Design notes on a minibinder for UPF0301 protein CML89_05690

Target, UPF0301 protein CML89_05690 from Rhodobiaceae bacterium: MDKNITFEGSLLIASKSMPDPRFSKSVILLINFSSDGAMGIVLNRPHKINLKDVLKDMNISQISLNANIPIFNGGPVSIDKGFLLHNSEIILEDSIEINGANCFLNSSKDSLSSLCMEEINSGVNLYLGCCGWSPGQLENELKSNDWIISNADTDLIFNGNYNSIWERAIERIGFNINNLSNESGIA

Starting binder, a minibinder of 69 residues: SDSDDLRRFIEEMLAEFRRFIAENAGSEDPETQRLLALVKVLYRMLASGVFDNWTEEELRAFLRRQLRQ

Predicted structure:
């Protein structure tokens, strides 16, 4: 049995019974989930900072800024770390493919710097910070129905208004899994 | 024992999910494609061992919630 990193590319969608108001209607991309804990990135919380100020805070200077990259608050942990999520139309060195999502993760300052100089207007988002779960914590939250699991989808992540991500994700969950339930013996 | 019952249930679900994935891998039906994506996620979760300390009853309830829609 694999105990490590087989959850990559899953979404955690806050259920209606989510008890923590900080995560009400949140959608989280799960990056790592194992017996040692979990890490994720909140997808639908915009950040007020602009790209020039991010580059300044990261000490990236003397570049021509040609890109328009939306910036989000990825969570309260490691708020000085940036995570790029991008689709397959963008090529960066050392990106890690998020399994099942056709989505790529990159946390390199060099990659961010390179990307900012290109005429990029879609297919990439920047997230500052992340969420963490202690060992056993996410499992208990799943037992309590705090989160609904879905597969990550580039259309959900990169297309459309971030304000509608939760509603669109919930709408997708409501579809037609009865056939598997009948065949799987779960019913 | 309860842990043996859970392990057996997990193995049964893994086998059923593998079969579903194989049988539907080439489907072009959008609803089948969405279900396939969800089943692949649940397969990875089951295989990862994150549920190994659950009861069979808890796992059945969780899978039913995720799949029943």
């Amino acid at each position: 049995m694999d105990k490590n990193i087989t959850f990559e590319g899953s979404l955690l969608i806050a259920s209606k019974s989510m008890p923590d108001p900080r995560f009400s209607k949140s959608v989280i991309l799960l990056i790592n989930f194992s017996s040692d804990g979990a890490m994720g990135i909140v997808l639908n919380r915009p950040h007020k900072i602009n790209l020039k100020d991010v580059l300044k805070d990261m000490n990236i200077s003397q570049i021509s800024l040609n890109a328009n990259i939306p910036i989000f608050n990825g969570g309260p942990v490691s708020i000085d770390k940036g995570f790029l999520l991008h689709n397959s139309e963008i090529i960066l060195e050392d990106s890690i493919e998020i399994n099942g999502a056709n989505c790529f993760l990159n946390s390199s300052k060099d990659s961010l710097s390179s990307l900012c100089m290109e005429e990029i207007n879609s297919g990439v988002n920047l997230y500052l910070g992340c969420c963490g779960w202690s060992p056993g914590q996410l499992e208990n939250e799943l037992k309590s129905n705090d989160w609904i699991i879905s597969n990550a989808d580039t259309d959900l992540i990169f297309n459309g208004n971030y304000n509608s991500i939760w509603e669109r994700a919930i709408e997708r969950i409501g579809f037609n899994i009865n056939n598997l339930s009948n065949e799987s013996g779960i019913a | 024992s309860d842990s043996d019952d859970l392990r057996r249930f997990i193995e049964e679900m893994l086998a059923e999910f593998r079969r579903f994935i194989a049988e539907n891998a080439g489907s072009e039906d959008p609803e089948t494609q969405r279900l396939l994506a969800l089943v692949k996620v649940l397969y990875r979760m089951l295989a990862s061992g994150v549920f190994d300390n659950w009861t069979e009853e808890e796992l059945r309830a969780f899978l039913r919630r995720q799949l029943r829609q």

No laboratory measurements stand behind these notes: structures and binding outcomes alike are computed predictions.

The site on the target mixes greasy and polar surface. Target residues Phe7, Phe33, Leu142, Ile148 and Ile149 offer hydrophobic ground, with Asn145 and Asn151 beside them. Lys143 and Arg172 bring positive charge, Glu183 brings negative charge, and the loop from Asn176 to Ile186 forms another edge. The starting binder is built from three helices. Helix 1 places Met13 and Phe17 on target Ile186. Helix 2 sets Val41 and Met45 against Ile149. In the loop that follows, Trp54 lies on Glu139, Leu142 and Lys143. Helix 3 adds Glu58, in a salt bridge with Lys143, then Phe62 on Leu142 and Ile149, and Gln66 beside Ile148 and Ile149. Each trial below is compared with the parent, the design that currently ranks highest.

Trial 1 makes three changes: Phe20→Leu in helix 1, and Glu31→Asp and Leu67→Arg in helices 2 and 3. Binding was evaluated for the trio, which is predicted neither to help nor to hurt appreciably, so the parent stays. Leu20 still rests on target Leu180, as Phe20 did. Asp31 loses the contact Glu31 had with Phe175. Leu67 sat against Ile177 and Leu180, whereas Arg67 hydrogen-bonds to Asn178. A polar contact replacing a greasy one may help explain the near balance, but the three effects cannot be separated.

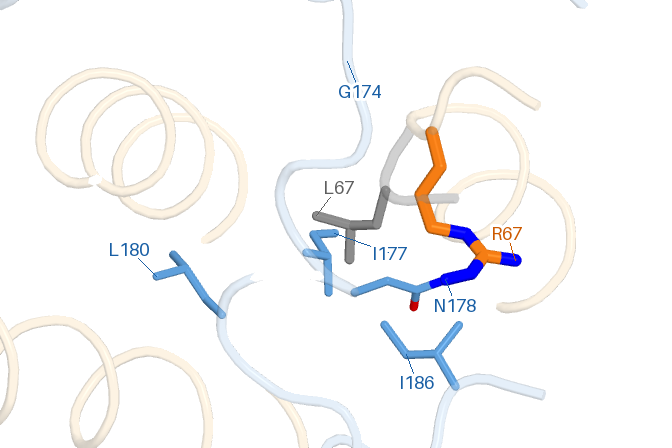
Close-up of Leu67→Arg, with the old side chain gray, the new one orange, and target residues Gly174, Ile177, Asn178, Leu180 and Ile186 blue. Each close-up shows one of several predicted models, with close polar atoms joined by dashes; a bond that most other predictions lack is treated as absent in the text.

Trial 2 changes Glu11→Lys in helix 1, Val39→Leu in helix 2 and Phe62→Asp in helix 3. Summary: these three changes and binding to the target; predicted direction, steeply downward. The parent stays. In the parent, Glu11 has no steady contact, Val39 only grazes Leu180, and Phe62 lies on Leu142 and Ile149. The model cannot place the variant reliably, so its new contacts are unknown. A charged Asp62 facing two greasy residues is a plausible contributor, though not an isolated cause.

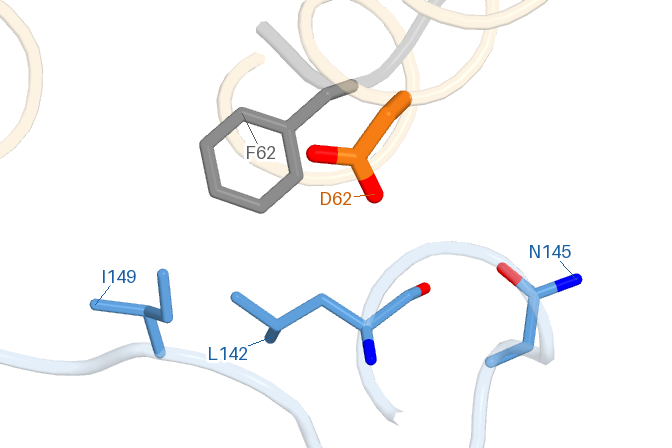
Close-up of Phe62→Asp with target residues Leu142, Asn145 and Ile149.

Trial 3 changes Glu31→Asp and Arg34→Glu in helix 2, and Phe62→Arg in helix 3. For this variant, binding to the target probably deteriorates, according to the model, and the parent stays. Glu31 rests on Phe175 in the parent, Arg34 touches the same residue lightly, and Phe62 again covers Leu142 and Ile149. The new placement is once more too uncertain to read. Arg62 would bring a charge to the greasy patch, which may be part of the cost.

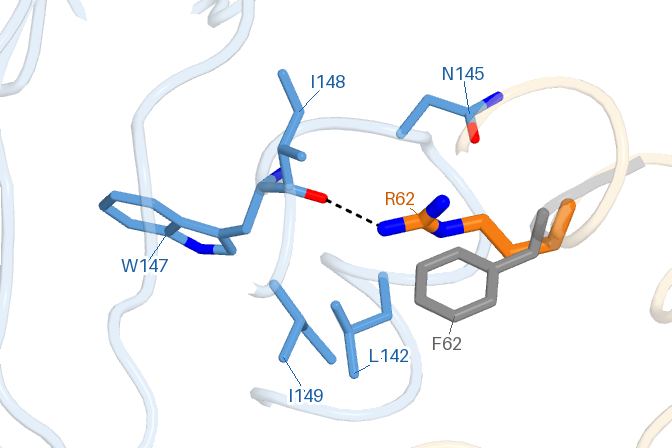
Close-up of Phe62→Arg with target residues Leu142, Asn145, Trp147, Ile148 and Ile149.

Trial 4 is a single change in helix 2, Ala37→Ser. Binding was evaluated for it, and the prediction is that it neither helps nor hurts to any clear degree. The parent stays. Ala37 sits against target Asn151, and Ser37 makes only a light touch there. Leu63 and Arg64 also lose their contacts with Ile186. The side chains differ little in size, which may be why the change is tolerated.

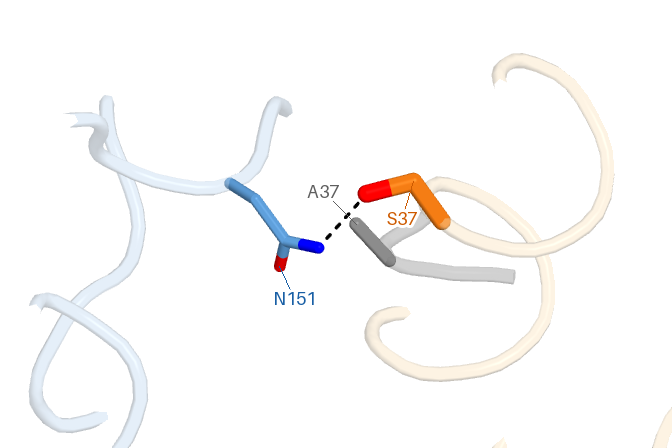
Close-up of Ala37→Ser with target residue Asn151.

Trial 5 changes Phe17→Ala in helix 1, and Leu35→Arg and Val41→Ile in helix 2. Summary: these three changes and binding to the target; predicted direction, upward. The variant becomes the parent. Phe17 gives up Ile186 and Leu35 gives up Leu180, with no steady contact in their place. Ile41 keeps Asn151 and exchanges Ile149 for Ser10. Phe20 and Leu63 lose contacts as well. The contacts therefore do not explain the gain, and none of the three changes can claim it.

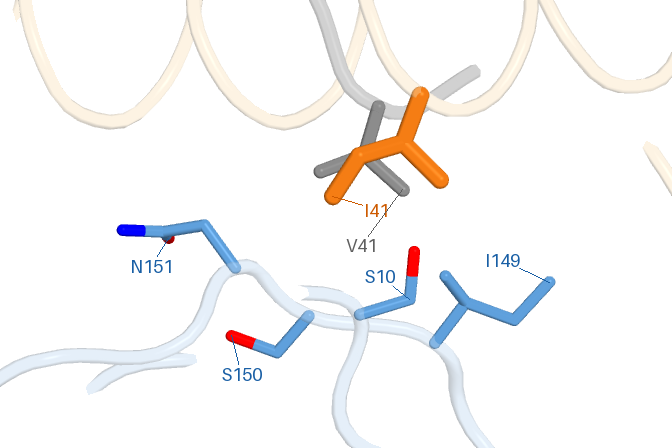
Close-up of Val41→Ile with target residues Ser10, Ile149, Ser150 and Asn151.

Trial 6 changes Met13→Glu in helix 1, Leu67→Tyr in helix 3 and Gln69→Ala at the chain end. For this variant, binding to the target probably deteriorates, by the model's estimate, and the parent stays. Residues 13 and 67 have no steady target contact before or after, and residue 69 makes only light touches in both. The binder settles differently, however, and Gln66 loses its hydrogen bond to the backbone of Trp147 and its contact with Ile149. Those losses may contribute, but no single change can be blamed.

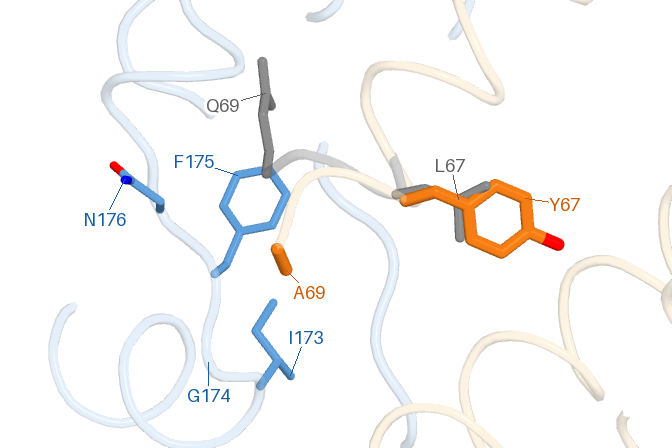
Close-up of Gln69→Ala and Leu67→Tyr, the old binder laid onto the new pose, with target residues Ile173, Gly174, Phe175 and Asn176.

Trial 7 changes Glu16→Lys in helix 1 and Phe62→Tyr in helix 3. Binding was evaluated for the pair, which is predicted to leave it about level, so the parent stays. Residue 16 has no steady contact in either form. Phe62 lies firmly on Leu142 and Ile149, while Tyr62 touches them and Asn145 only lightly. Elsewhere, Arg44 gains a hydrogen bond to Ser10 as Ala37 leaves Asn151. Tyr62 remains aromatic, which may soften its loss of contact.

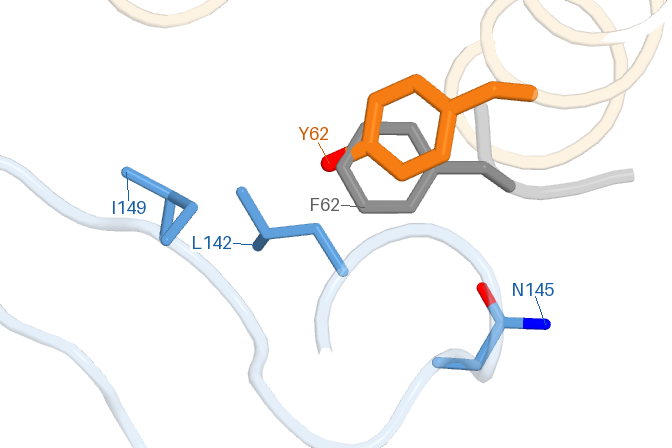
Close-up of Phe62→Tyr with target residues Leu142, Asn145 and Ile149.

Trial 8 is a single change in helix 3, Leu63→Met. Summary: Leu63→Met and binding to the target; predicted direction, downward. The parent stays. Neither side chain holds a steady target contact. The binder shifts, and Leu38 leaves Ile149 while Val50 leaves Ser34. The effect may be indirect, through the way the helices sit together, since residue 63 itself shows no contact to lose.

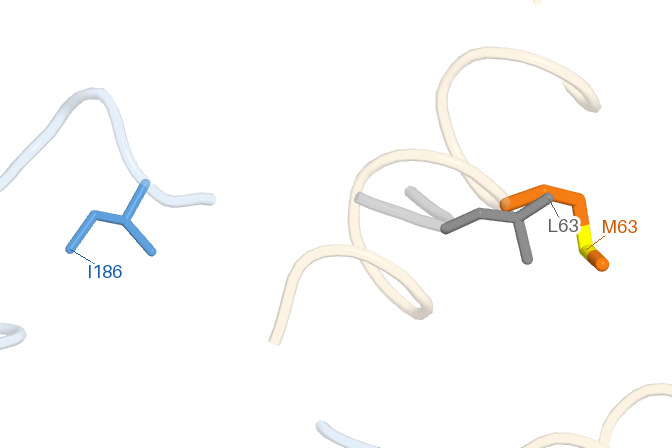
Close-up of Leu63→Met with target residue Ile186.

Trial 9 is a single change in helix 2, Val39→Ala. For this variant, binding to the target probably deteriorates, and the predicted drop is large. The parent stays. Residue 39 has no steady contact before or after, yet Leu38 loses Ile149, Val50 loses Ser34 and Trp54 loses Glu139. Alanine is smaller than valine, so lost bulk may let the binder settle less favorably.

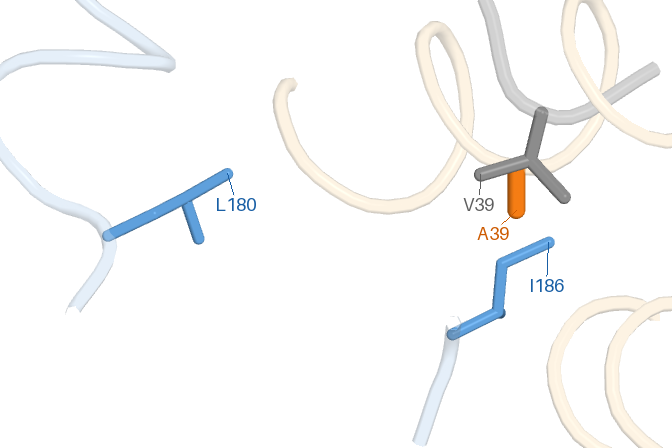
Close-up of Val39→Ala with target residues Leu180 and Ile186.

Trial 10 is a single change in helix 3, Gln66→Asn. Binding was evaluated for it, and the change is predicted to hurt. The parent stays. Gln66 hydrogen-bonds to the backbone of Trp147 and Ile149 and lies against Ile148 and Ile149. Asn66 keeps only the hydrogen bond to the backbone of Ile149. Its shorter side chain probably reaches less of the site.

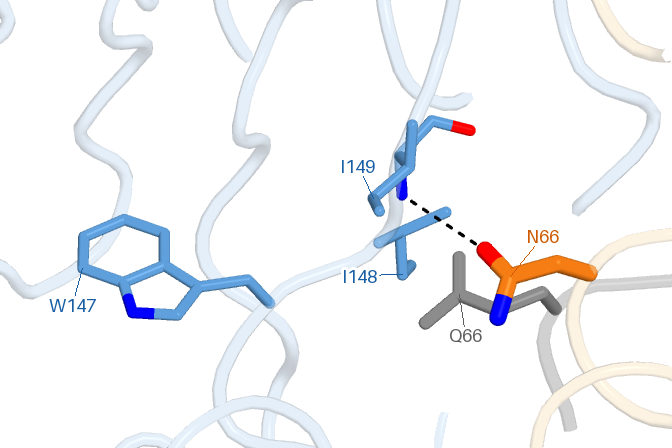
Close-up of Gln66→Asn with target residues Trp147, Ile148 and Ile149.

Trial 11 changes Phe9→Leu and Met13→Val in helix 1, and Arg35→Leu in helix 2. Summary: these three changes and binding to the target; predicted direction, downward. The parent stays. None of the three positions has a steady target contact before or after, so the contacts offer no explanation.

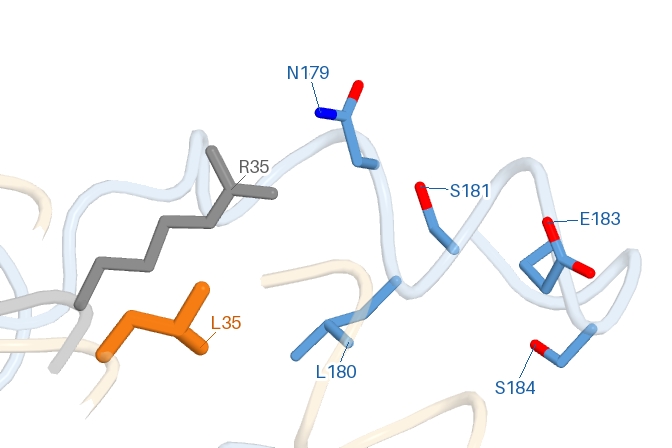
Close-up of Arg35→Leu with target residues Asn179, Leu180, Ser181, Glu183 and Ser184.

Trial 12 changes Arg35→Met in helix 2 and Gln66→Met in helix 3. For this variant, binding to the target probably deteriorates, the model suggests, and the parent stays. Met35 gains a contact with Ile177. Met66 still covers Ile148 and Ile149 but loses both hydrogen bonds to the backbone of Trp147 and Ile149, and Leu38 leaves Ile149. Methionine's side chain cannot replace the amide's hydrogen bonds, a likely part of the cost.

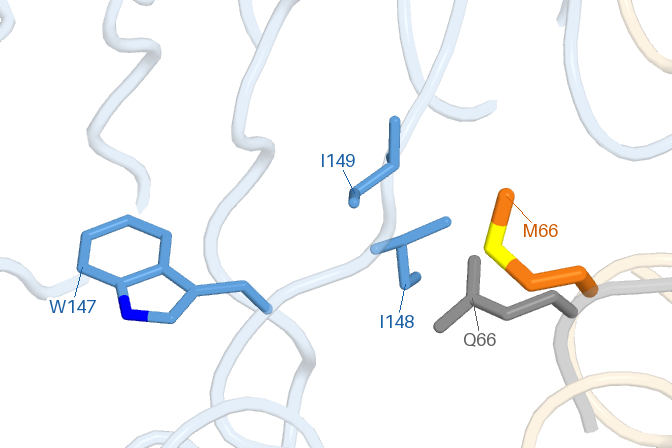
Close-up of Gln66→Met with target residues Trp147, Ile148 and Ile149.

Trial 13 is a single change in helix 1, Met13→Val. Binding was evaluated for it, and the change is predicted to help. The variant becomes the parent. Neither Met13 nor Val13 holds a steady target contact, but the binder shifts and Phe51 comes to rest on Leu142. That added greasy contact may account for some of the gain.

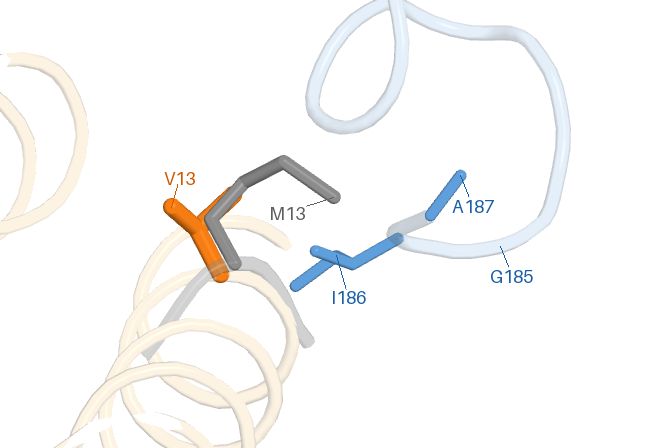
Close-up of Met13→Val with target residues Gly185, Ile186 and Ala187.

Trial 14 changes Phe20→Met in helix 1, Trp54→Phe in the loop and Arg68→Gln in helix 3. Summary: these three changes and binding to the target; predicted direction, steeply downward. The parent stays. Met20 gains Asn179 and Leu180, and Arg68 had only light touches to lose. Trp54 covers Glu139, Leu142 and Lys143, whereas Phe54 keeps only Lys143. The smaller aromatic ring may leave part of this surface uncovered, though the trial does not isolate it.

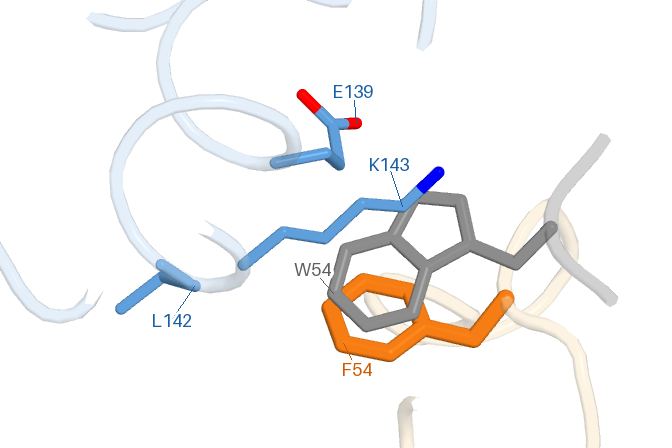
Close-up of Trp54→Phe with target residues Glu139, Leu142 and Lys143.

Trial 15 is a single change in helix 3, Glu58→Gln. For this variant, binding to the target probably deteriorates, with a large predicted loss, and the parent stays. Gln58 still rests against Lys143, but the salt bridge is gone. Phe51 also leaves Leu142. Glutamine is neutral, so losing the charge pairing with lysine is the likeliest reason.

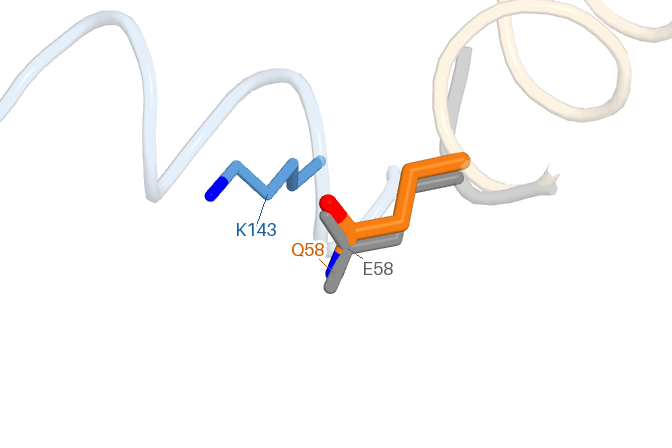
Close-up of Glu58→Gln with target residue Lys143.

Trial 16 is a single change in helix 2, Arg35→Leu. Binding was evaluated for it, and it is predicted neither to help nor to hurt noticeably. The parent stays. Arg35 lies against Ile177 in this parent, and Leu35 moves to Leu180. One contact for another fits the level result. This variant differs from that of trial 11 only in keeping Phe9, which points to Phe9→Leu as the costly part there.

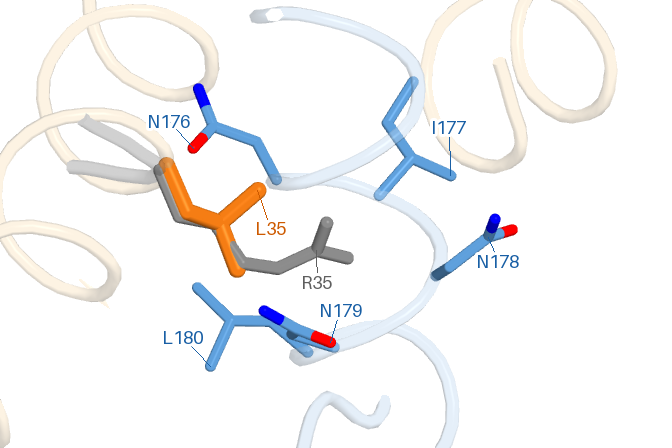
Close-up of Arg35→Leu with target residues Asn176, Ile177, Asn178, Asn179 and Leu180.

Trial 17 changes Met45→Ile in helix 2 and Arg68→Leu in helix 3. Summary: the two changes and binding to the target; predicted direction, steeply downward. The parent stays. Met45 touches Phe33 and Ile149, while Ile45 keeps Ile149 and takes Phe7 in place of Phe33. Residue 68 makes only light touches in both forms. Leu38 and Phe62 also lose Ile149, and this thinner greasy contact may matter, whichever change causes it.

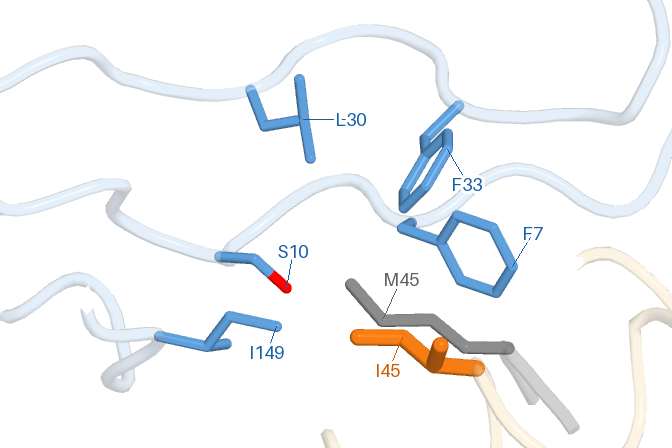
Close-up of Met45→Ile with target residues Phe7, Ser10, Leu30, Phe33 and Ile149.

Trial 18 changes Glu16→Asp in helix 1 and Arg44→Tyr in helix 2. For this variant, binding to the target probably improves, on the model's prediction, and the variant becomes the parent. Glu16 made only light touches, whereas Asp16 hydrogen-bonds to Ser184 and rests on Ser184 and Ile186. Arg44 gives up a salt bridge with Glu8, and Tyr44 lies on Thr6 and Phe7 instead. The new contacts at both positions may outweigh the lost salt bridge, but the shares are unknown.

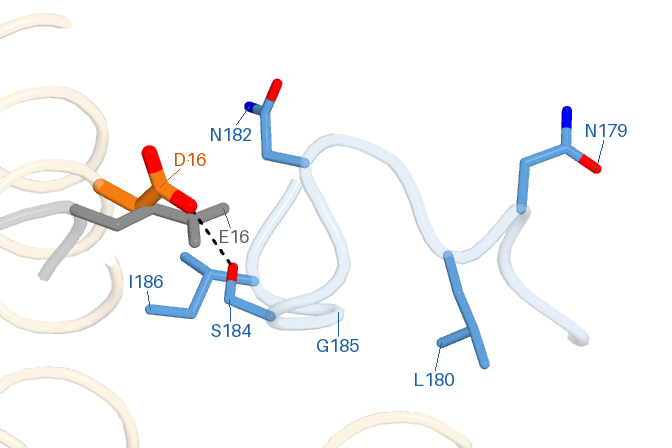
Close-up of Glu16→Asp with target residues Asn179, Leu180, Asn182, Ser184, Gly185 and Ile186.

The parent after trial 18 is the best design overall, and it is predicted to bind far better than the start. It carries Met13→Val, Glu16→Asp, Phe17→Ala, Leu35→Arg, Val41→Ile and Arg44→Tyr.

Final binder: SDSDDLRRFIEEVLADARRFIAENAGSEDPETQRRLALVKILYYMLASGVFDNWTEEELRAFLRRQLRQ

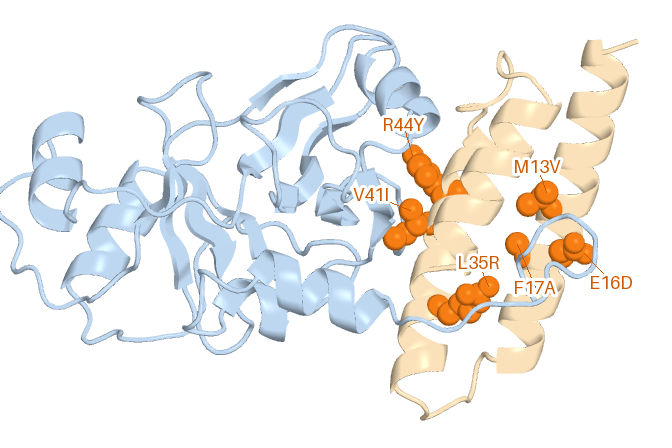
The whole final complex, target pale blue and binder pale orange, with the side chains that differ from the start as orange spheres.

What the predictions favor for this target is a greasy core held in place by a few well-matched polar contacts. The clearest polar lesson is at position 58, where an acid should face target Lys143, since the neutral glutamine costs much even with the contact kept. Position 66 favors glutamine, which combines contact on Ile149 with hydrogen bonds to the target backbone. Asparagine alone is worse there, and methionine is worse in company with another change.

Around Leu142 and Ile149, position 62 favors an aromatic side chain. Tyrosine is tolerated alongside Glu16→Lys, while both variants with a charge at 62 fall, though other changes came with them. Trp54 and Met45 appear worth keeping for the surface they cover, with the same reservation. Some positions matter without touching the target steadily in the parent: Val39 should not shrink to alanine, Leu63 is preferred to methionine, and Phe9 to leucine. At position 13, valine is favored over methionine.

Position 35 is more forgiving, as arginine and leucine come out level in the later parent. Aspartate at 16, near Ser184, and tyrosine at 44, near Thr6 and Phe7, are favored as a pair, and their separate worth remains open. The things to avoid are a charge against the greasy patch, the loss of the acid facing Lys143, and trimming side chains that hold the helices in place, even when they show no contact of their own.